Interviewer: What is the target?

Designer: A sigma-70 region 4 domain-containing protein from Sphingomonadales, or possibly one domain of it.

Interviewer: And the site?

Designer: A largely helical surface mixing acidic and greasy side chains, beside a tail rich in tryptophan and arginine.

Interviewer: The target sequence is: MEAALLALPRLTREVFLAHRIDDLSYAEIAEVTGLSVRQIERRMADALYGLHSALQGRPLRRRWWWGWR

The starting antibody Fv, with heavy (HC) and light (LC) chains each numbered sequentially, is: VH: EVQLVESGGGLVQPGGSLRLSCAASGFTFSNAKMNWVRQAPGKGLEWVGFIENKANGETTEYSTSVKGRFTISRDNSKNTLYLQMNSLRAEDTAVYYCARDYRIMNSVFWGQGTLVTVSS VL: DIQMTQSPSSLSASVGDRVTITCRASSSVSSVHWYQQKPGKAPKLLIYDASDLRSGVPSRFSGSGSGTDYTLTISSLQPEDFATYYCQQRDNGIWTFGQGTKLEIK

Folding the sequences together gives this model.
Amino acid sequence: MEAALLALPRLTREVFLAHRIDDLSYAEIAEVTGLSVRQIERRMADALYGLHSALQGRPLRRRWWWGWR
Amino acid sequence: EVQLVESGGGLVQPGGSLRLSCAASGFTFSNAKMNWVRQAPGKGLEWVGFIENKANGETTEYSTSVKGRFTISRDNSKNTLYLQMNSLRAEDTAVYYCARDYRIMNSVFWGQGTLVTVSS
Amino acid sequence: DIQMTQSPSSLSASVGDRVTITCRASSSVSSVHWYQQKPGKAPKLLIYDASDLRSGVPSRFSGSGSGTDYTLTISSLQPEDFATYYCQQRDNGIWTFGQGTKLEIK
């Protein structure tokens, strides 16, 4: 799981974690990043694709996000 | 428009107590991790502590300089962050800022601060 | 318990000068962020993650470094750049600031 997250492009990983761990809406992420909501949706799709096998049956660890960056 | 407005600062005697408030608007407050940071007159920035967002359990952490004396809390229904300061000392004299903290892009938004003066 | 030490503590410079401020962590940190603060104002984030420029910050500001040693550079100093600068680390959600570098007009 952690290795798969680190393999994502940094902004794609940050968008994914912001939405999934910090409960930010796509609109909130768009405001912070300066990206459009459509761009946020694309990055979420890319993240889910890149994490597909690692997400099966395994929840994300919230403590990993605390140490990240 | 995002706003953070601190209030509750003033003059207090050593050993006294004071509660600061930080009124938030323009964003979903319950999704934001919040920090307190202080700055003594003419001095540098000093982190006081944080409180997590609702999704991450609203847990708190404090700097060693204030742990045991200060308590950070939040009321998400009122969009308000609090800092309860007890057993105040002269070295707690500072401007106190609240800061919204999103992990993504290390995004931080600061209030304008409220002055606390601890003096006899 | 990480300590952040900035050098120099103060600096006099002229408009047009190239200025470099350093920040050293007592042990390796994930990254360092740089703030500008003018008197009576809240700090403003300039650089995050060592080298990434915040939106709206002029390109004359740049940052570099990793591990324990980080720098902020202003390539051609402007009148509005006279301020105090702080480095910051945020590992484990705990914020540690450097003591600050006051940049004054010569």

Designer: All the structures here are computed, and every verdict on binding comes from a prediction about the interface, not a measurement. Residues marked HC or LC are the antibody's; the rest are the target's.

Interviewer: The first round is HC Met105His with LC Gly93Ile. Would I regret ordering that?

Designer: Not really; predicted binding is about unchanged, and the starting design stays. HC Met105 packs against Leu11 and Thr33 while its backbone hydrogen-bonds to Glu14. Histidine gives up that packing but lies against Glu14 and hydrogen-bonds to it, perhaps an even trade, as the pose shifts. LC position 93 has no lasting contact either way.

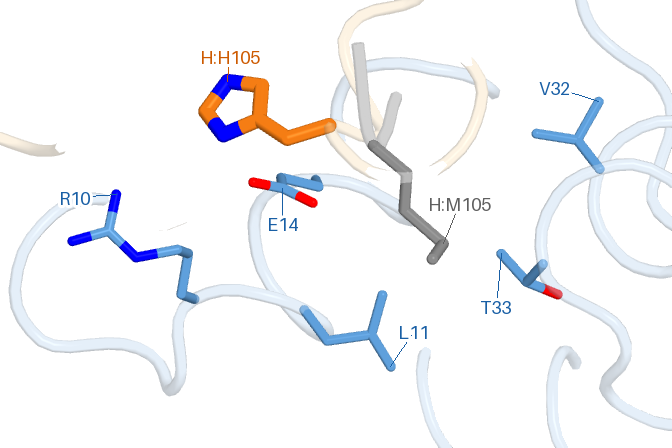
HC Met105His near Leu11, Glu14 and Thr33, with the old side chain gray, the new one orange and target residues blue. These views use one predicted model apiece and draw its polar contacts as dashes; some don't hold up in repeat predictions, and the text doesn't count them.

Interviewer: Is binding worse or better with HC Glu52Asp, Arg103Gly and Ser107Gly?

Designer: Far worse, by prediction. In the starting design, HC Glu52 hydrogen-bonds to Trp66, HC Arg103 forms a salt bridge with Asp22 and rests on Trp65, and HC Ser107 grazes Val32. The variant has no reliable pose. Glycines remove side chains and may loosen CDR-H3, the third heavy-chain binding loop, but no single mutation can be blamed.

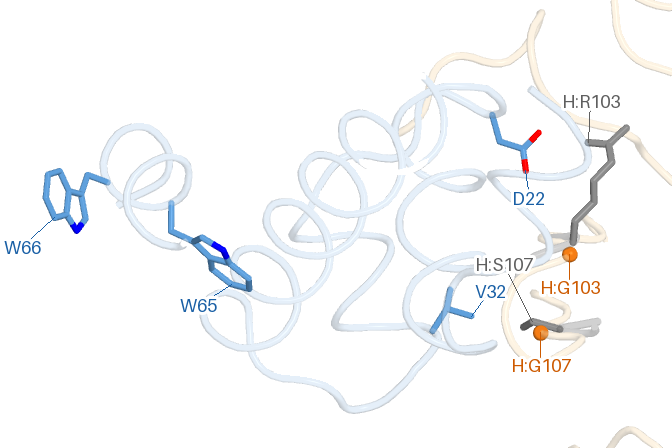
HC Arg103Gly and Ser107Gly with Asp22, Val32, Trp65 and Trp66.

Interviewer: If we swap in HC Tyr102Phe and Ile104Leu, does the antibody hold on any differently?

Designer: Yes, it is predicted to lose hold. Phenylalanine keeps the tyrosine's contacts with Leu24 and Val32. HC Ile104 nestles among Glu14, Val15, Ala18, Val32 and Thr33, whereas leucine misses Val15. The pose moves, and HC Met105 leaves Leu11 and Thr33. Shape may matter here as well as greasiness.

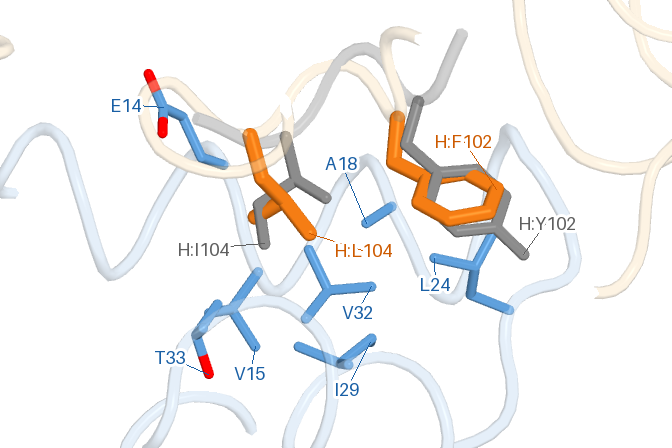
HC Ile104Leu and Tyr102Phe among Val15, Ala18, Leu24 and Val32.

Interviewer: Would HC Asn56Met and Met105Arg, plus LC Asn92Ser, make a stronger or weaker binder?

Designer: Much weaker, as modelled. HC Asn56 hydrogen-bonds to Asp22 and Arg62; methionine merely leans on Ile21. HC Arg105 keeps the backbone bond to Glu14 but loses Leu11 and Thr33, and gains no salt bridge despite its charge. LC position 92 stays marginal. The lost polar bonds and packing plausibly add up.

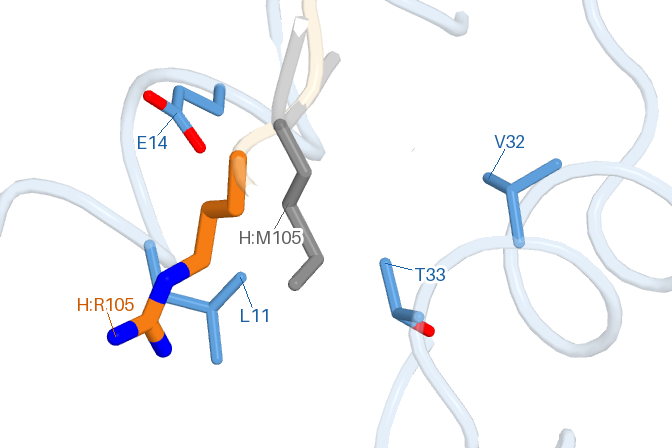
HC Met105Arg beside Leu11, Glu14, Val32 and Thr33.

Interviewer: Do HC Ser107Tyr and LC Asp52Glu reduce affinity?

Designer: Yes, predicted affinity decreases. The tyrosine covers Val32 and Thr33, where serine hardly reaches. But LC Asp52's salt bridge to Arg10 becomes simple packing with the longer glutamate, and in the shifted pose HC Arg103 loses its salt bridge to Asp22. The added surface apparently doesn't repay those losses.

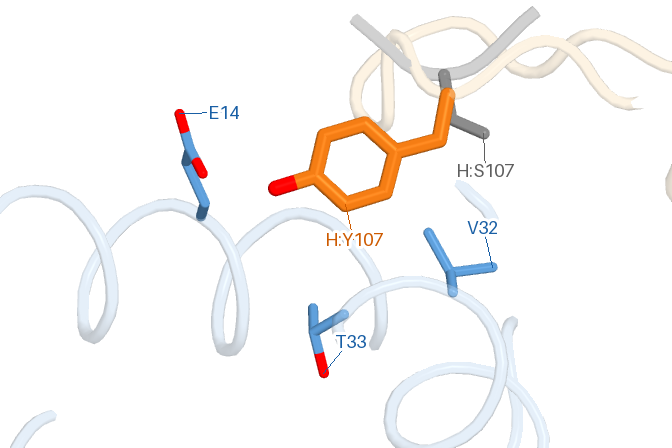
HC Ser107Tyr with Glu14, Val32 and Thr33.

Interviewer: How do LC Val29Ile and Asp91Ser affect the thermodynamic favourability of binding?

Designer: It goes up in the prediction, making this the best design so far, with both mutations kept. LC position 29 has no persistent contact, and LC position 91 goes from brushing Arg69 to brushing Gly67. The benefit may be indirect: HC Arg103 leaves Trp65 to pack against Trp66 and Arg69, and its backbone hydrogen-bonds to Arg69.

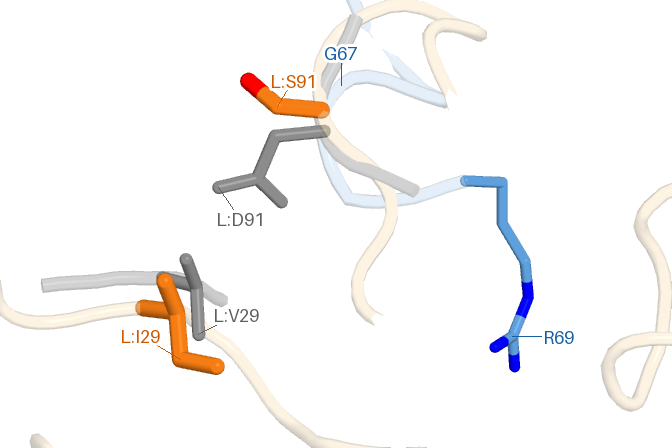
LC Asp91Ser and Val29Ile, shown with Gly67 and Arg69.

Interviewer: Would I regret ordering HC Glu52Gln and Ile104Met with LC Ser91Leu?

Designer: Not really; computed binding matches the best design so far, which stays. Methionine trades isoleucine's contacts with Glu14 and Val15 for Ile29 and Val32, keeping Ala18 and Thr33. That patch seems able to accept another hydrophobic shape, with a shift in pose. The other mutated positions contribute little direct contact before or after.

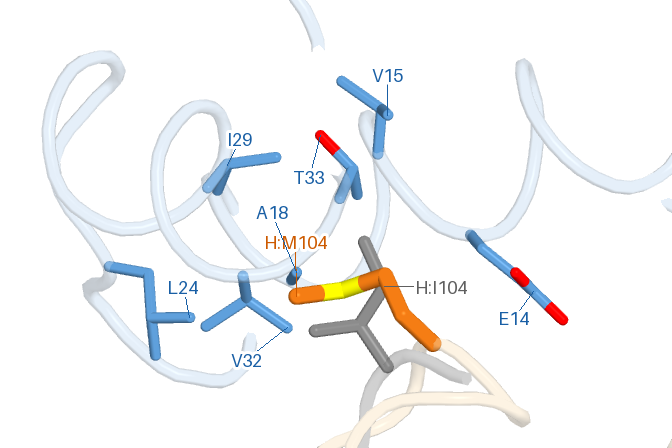
HC Ile104Met among Val15, Ala18, Ile29, Val32 and Thr33.

Interviewer: Is binding worse or better with HC Asn31Ser, Arg100Tyr and Arg103Lys?

Designer: The prediction is far worse. HC Asn31 hydrogen-bonds to Glu28 and the Asp23 backbone, HC Arg100 skims Val32, and HC Arg103 links Asp22 with the tail. Serine is shorter and tyrosine removes a charge, but with no trustworthy pose for the variant, I can't say which contacts fail.

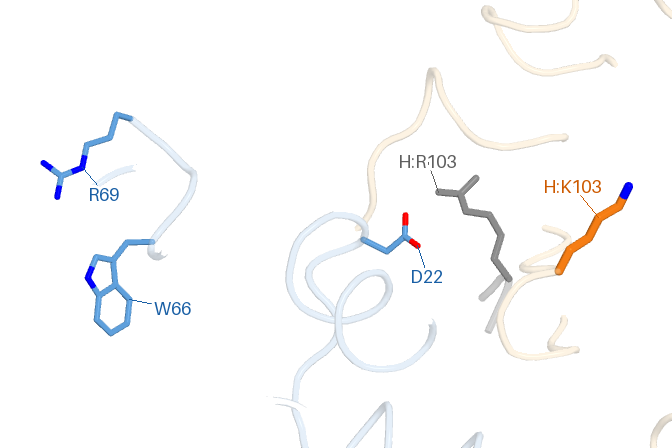
HC Arg103Lys with Asp22, Trp66 and Arg69.

Interviewer: With HC Arg103Lys and Met105Glu, does it hold on any differently?

Designer: Yes, the modelled hold is far weaker. Lysine preserves the Asp22 salt bridge and the backbone bond to Arg69, though not the Trp66 contact. HC Glu105 abandons Leu11 and Thr33 and puts a negative charge next to Glu14. The shifted pose also brings HC Glu52 near Asp22. Repulsion between acids is a plausible cause.

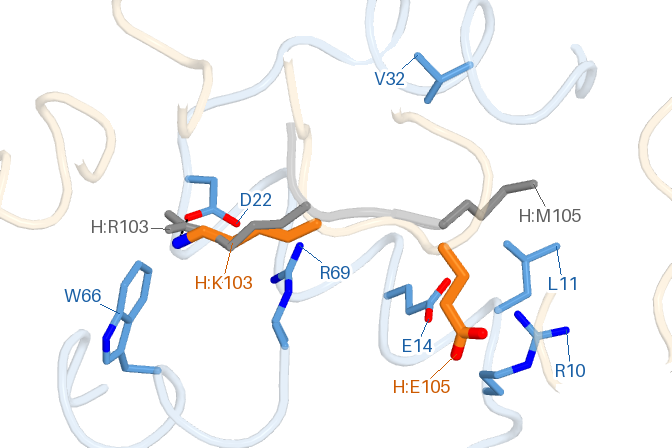
HC Arg103Lys and Met105Glu near Glu14, Asp22 and Arg69.

Interviewer: Would HC Asp101Glu and Arg103Lys, with LC Ile94Pro, give a stronger or weaker binder?

Designer: Stronger, by prediction, so all three enter the best design so far. Unlike the arginine, HC Lys103 leaves Asp22 and lies against Trp65, Trp66 and Trp68, hydrogen-bonding to the backbone of the latter two. Lysine's carbon chain suits aromatic rings, and its amine suits backbone carbonyls. HC Glu101 just reaches Trp66, which aspartate doesn't, while LC position 94 stays out of steady contact. The pose changes, costing HC Thr28 and Asn31 their bonds to Glu28. Better engagement of the tail may outweigh that, though the credit belongs to the set.

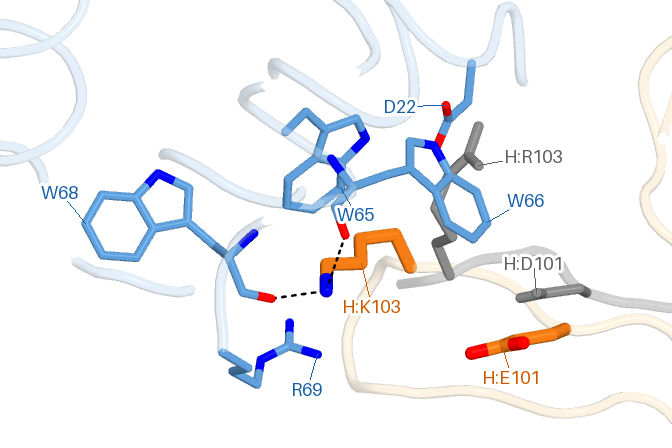
HC Arg103Lys and Asp101Glu with Asp22, Trp65, Trp66 and Trp68.

Interviewer: Do HC Gly26Leu, Phe27Ile and Arg100Pro reduce affinity?

Designer: Yes, expected affinity drops sharply. HC Gly26 and Phe27 only brush Glu28, but HC Arg100 now forms a salt bridge with it. Proline cannot supply that charge, and all three mutations could distort their loops. That is inference, since no dependable pose emerges.

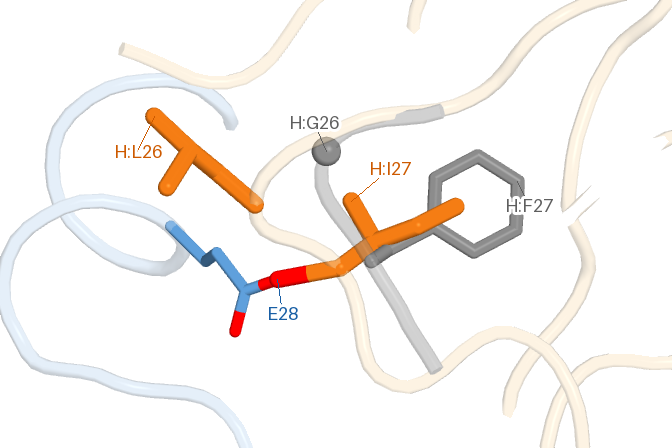
HC Phe27Ile and Gly26Leu beside Glu28.

Interviewer: How do HC Lys103Arg and LC Ile29Val affect the favourability of binding?

Designer: It is essentially unaffected in the prediction, and neither is kept. Arginine loses lysine's contact with Trp68 but still lies on Trp65 and Trp66, bonding to the Trp65 backbone. LC position 29 again makes no regular contact. Either basic residue seems serviceable while it stays on the tryptophans.

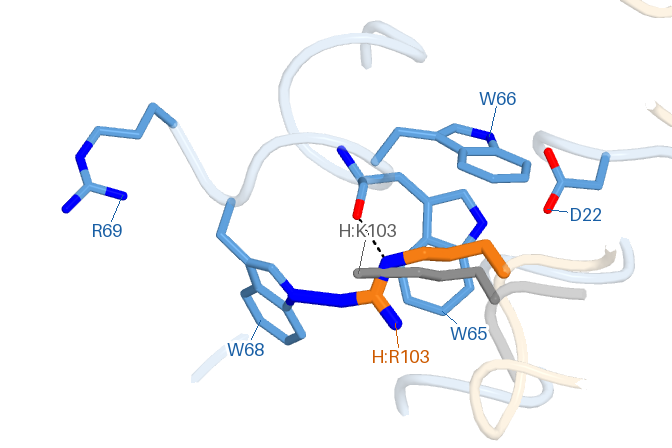
HC Lys103Arg with Trp65, Trp66 and Trp68.

Interviewer: Are HC Phe109Leu and LC Arg54Ala something I'd regret ordering?

Designer: No, predicted binding improves, and both join the best design so far. The mutated sites don't explain it: HC Phe109 grazes Glu31 and Val32, LC Arg54 touches Thr33 and bonds to the Val32 backbone, and neither replacement keeps steady contact. Elsewhere, HC Phe27 packs against Glu28, HC Thr28 hydrogen-bonds to it, and HC Glu1 is no longer close to the like-charged Glu31. Smaller side chains may let the antibody settle better.

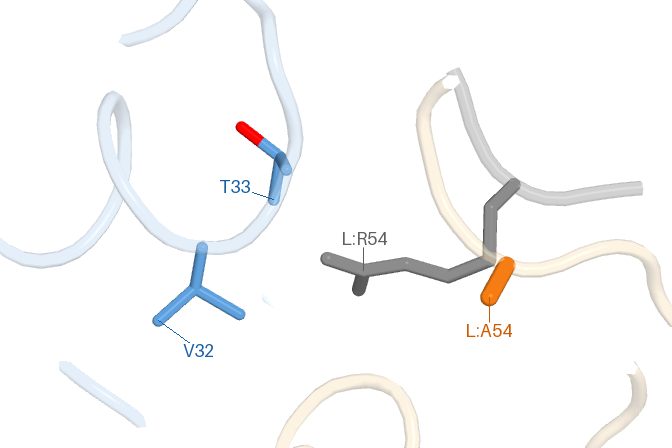
LC Arg54Ala near Val32 and Thr33.

Interviewer: Is binding worse or better with HC Thr28Ser and Lys103Arg?

Designer: Worse, as computed. Serine keeps threonine's backbone bond to Glu28 but loses the side-chain one. Arginine here leaves the tryptophans for a salt bridge with Asp22. HC Lys33 also loses Trp66, and HC Glu52 and Asn56 lose Arg62. The new salt bridge seems poor compensation.

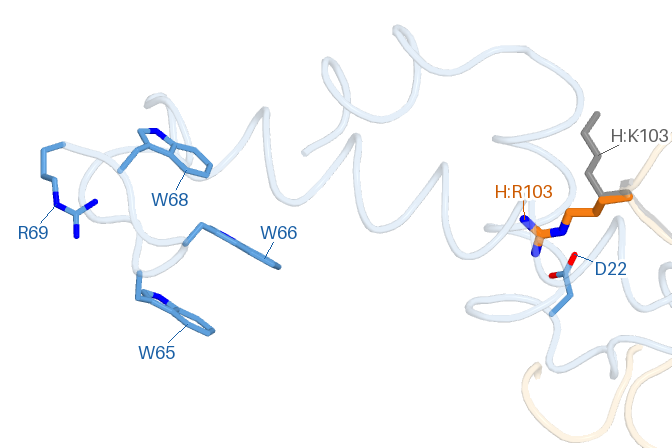
HC Lys103Arg with Asp22, Trp65, Trp66 and Trp68.

Interviewer: If we swap in HC Lys103Arg and Met105Gln, does the hold change?

Designer: Yes, it is predicted to weaken. Arginine again trades the tryptophans for Asp22, also touching Leu17 and Ala18. Glutamine hydrogen-bonds to Arg10 and Glu14 but gives up methionine's packing, which in this design is against Val32 and Thr33. The pose moves too. Nonpolar contact appears worth more here than the extra polar bonds.

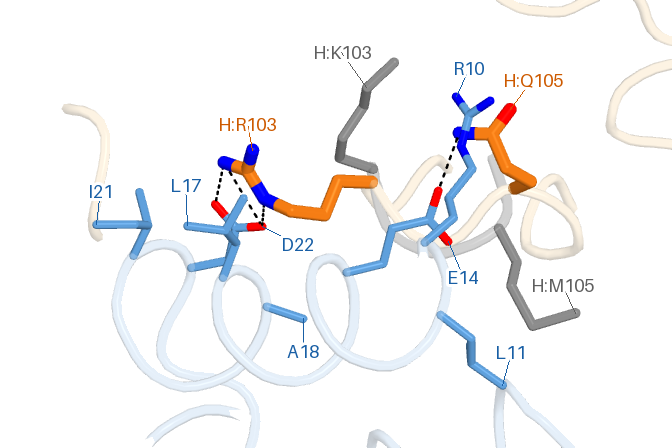
HC Lys103Arg and Met105Gln near Arg10, Glu14, Ala18 and Asp22.

Interviewer: Would LC Asp49Glu and Ser55Asn make it stronger or weaker?

Designer: Neither; predicted binding is comparable, so they aren't kept. LC Asp49 forms salt bridges with Arg10 and Arg69, while glutamate only rests against Arg10. HC Lys103 also loses Trp68, and LC position 55 stays at the fringe of Val32, Thr33 and Gly34. The contacts don't explain why those losses cost so little.

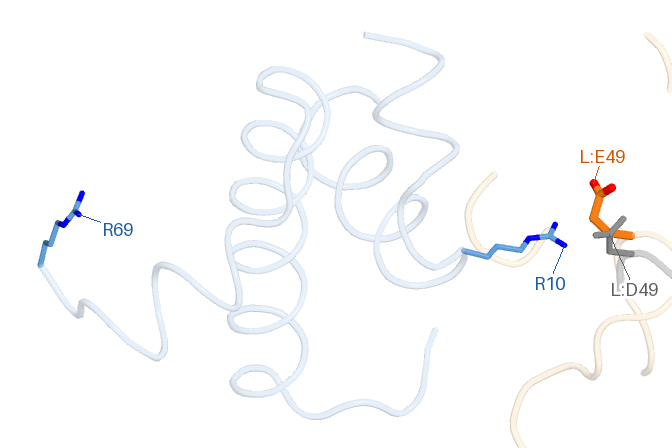
LC Asp49Glu with Arg10 and Arg69.

Interviewer: Which design is best overall?

Designer: The one carrying HC Asp101Glu, Arg103Lys and Phe109Leu, with LC Val29Ile, Arg54Ala, Asp91Ser and Ile94Pro. It is predicted to bind far better than the start, with a confidently modelled interface.

Its sequence is: VH: EVQLVESGGGLVQPGGSLRLSCAASGFTFSNAKMNWVRQAPGKGLEWVGFIENKANGETTEYSTSVKGRFTISRDNSKNTLYLQMNSLRAEDTAVYYCAREYKIMNSVLWGQGTLVTVSS VL: DIQMTQSPSSLSASVGDRVTITCRASSSISSVHWYQQKPGKAPKLLIYDASDLASGVPSRFSGSGSGTDYTLTISSLQPEDFATYYCQQRSNGPWTFGQGTKLEIK

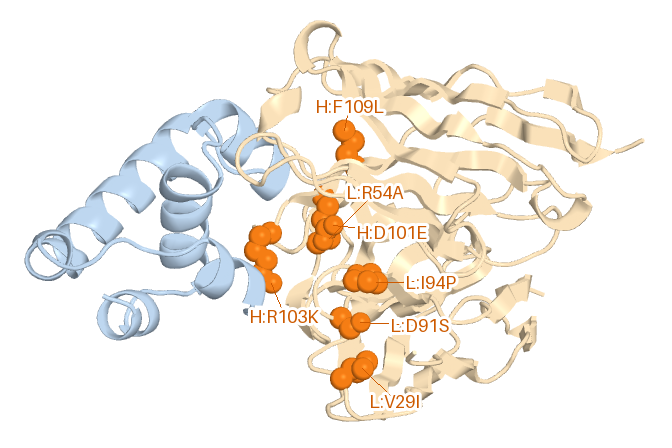
The final complex, with the target pale blue, the antibody pale orange and side chains that differ from the start as orange spheres.

Interviewer: So what does this target want from a binder?

Designer: The predictions favour a CDR-H3 spanning the helical patch and the tail. That means an aromatic at HC 102 against Leu24 and Val32, a hydrophobic residue such as isoleucine at HC 104 by Val15 and Ala18, and an uncharged one, preferably methionine, at HC 105, with its backbone bonded to Glu14. HC 103 suits a long basic side chain lying on the tryptophans, which lysine does more consistently in the later designs.

Around that core, the best model pairs HC Thr28 with Glu28, HC Arg100 with Glu31, HC Glu52 with Arg62, and LC Asp49 and Asp52 with Arg10. Smaller residues at HC 109 and LC 54 are favoured together.

The predictions argue against combinations that put charge at HC 105, introduce glycine or proline into CDR-H3, or trade the tryptophan contacts for Asp22. Because every round changes several residues, these preferences are inferences about each position.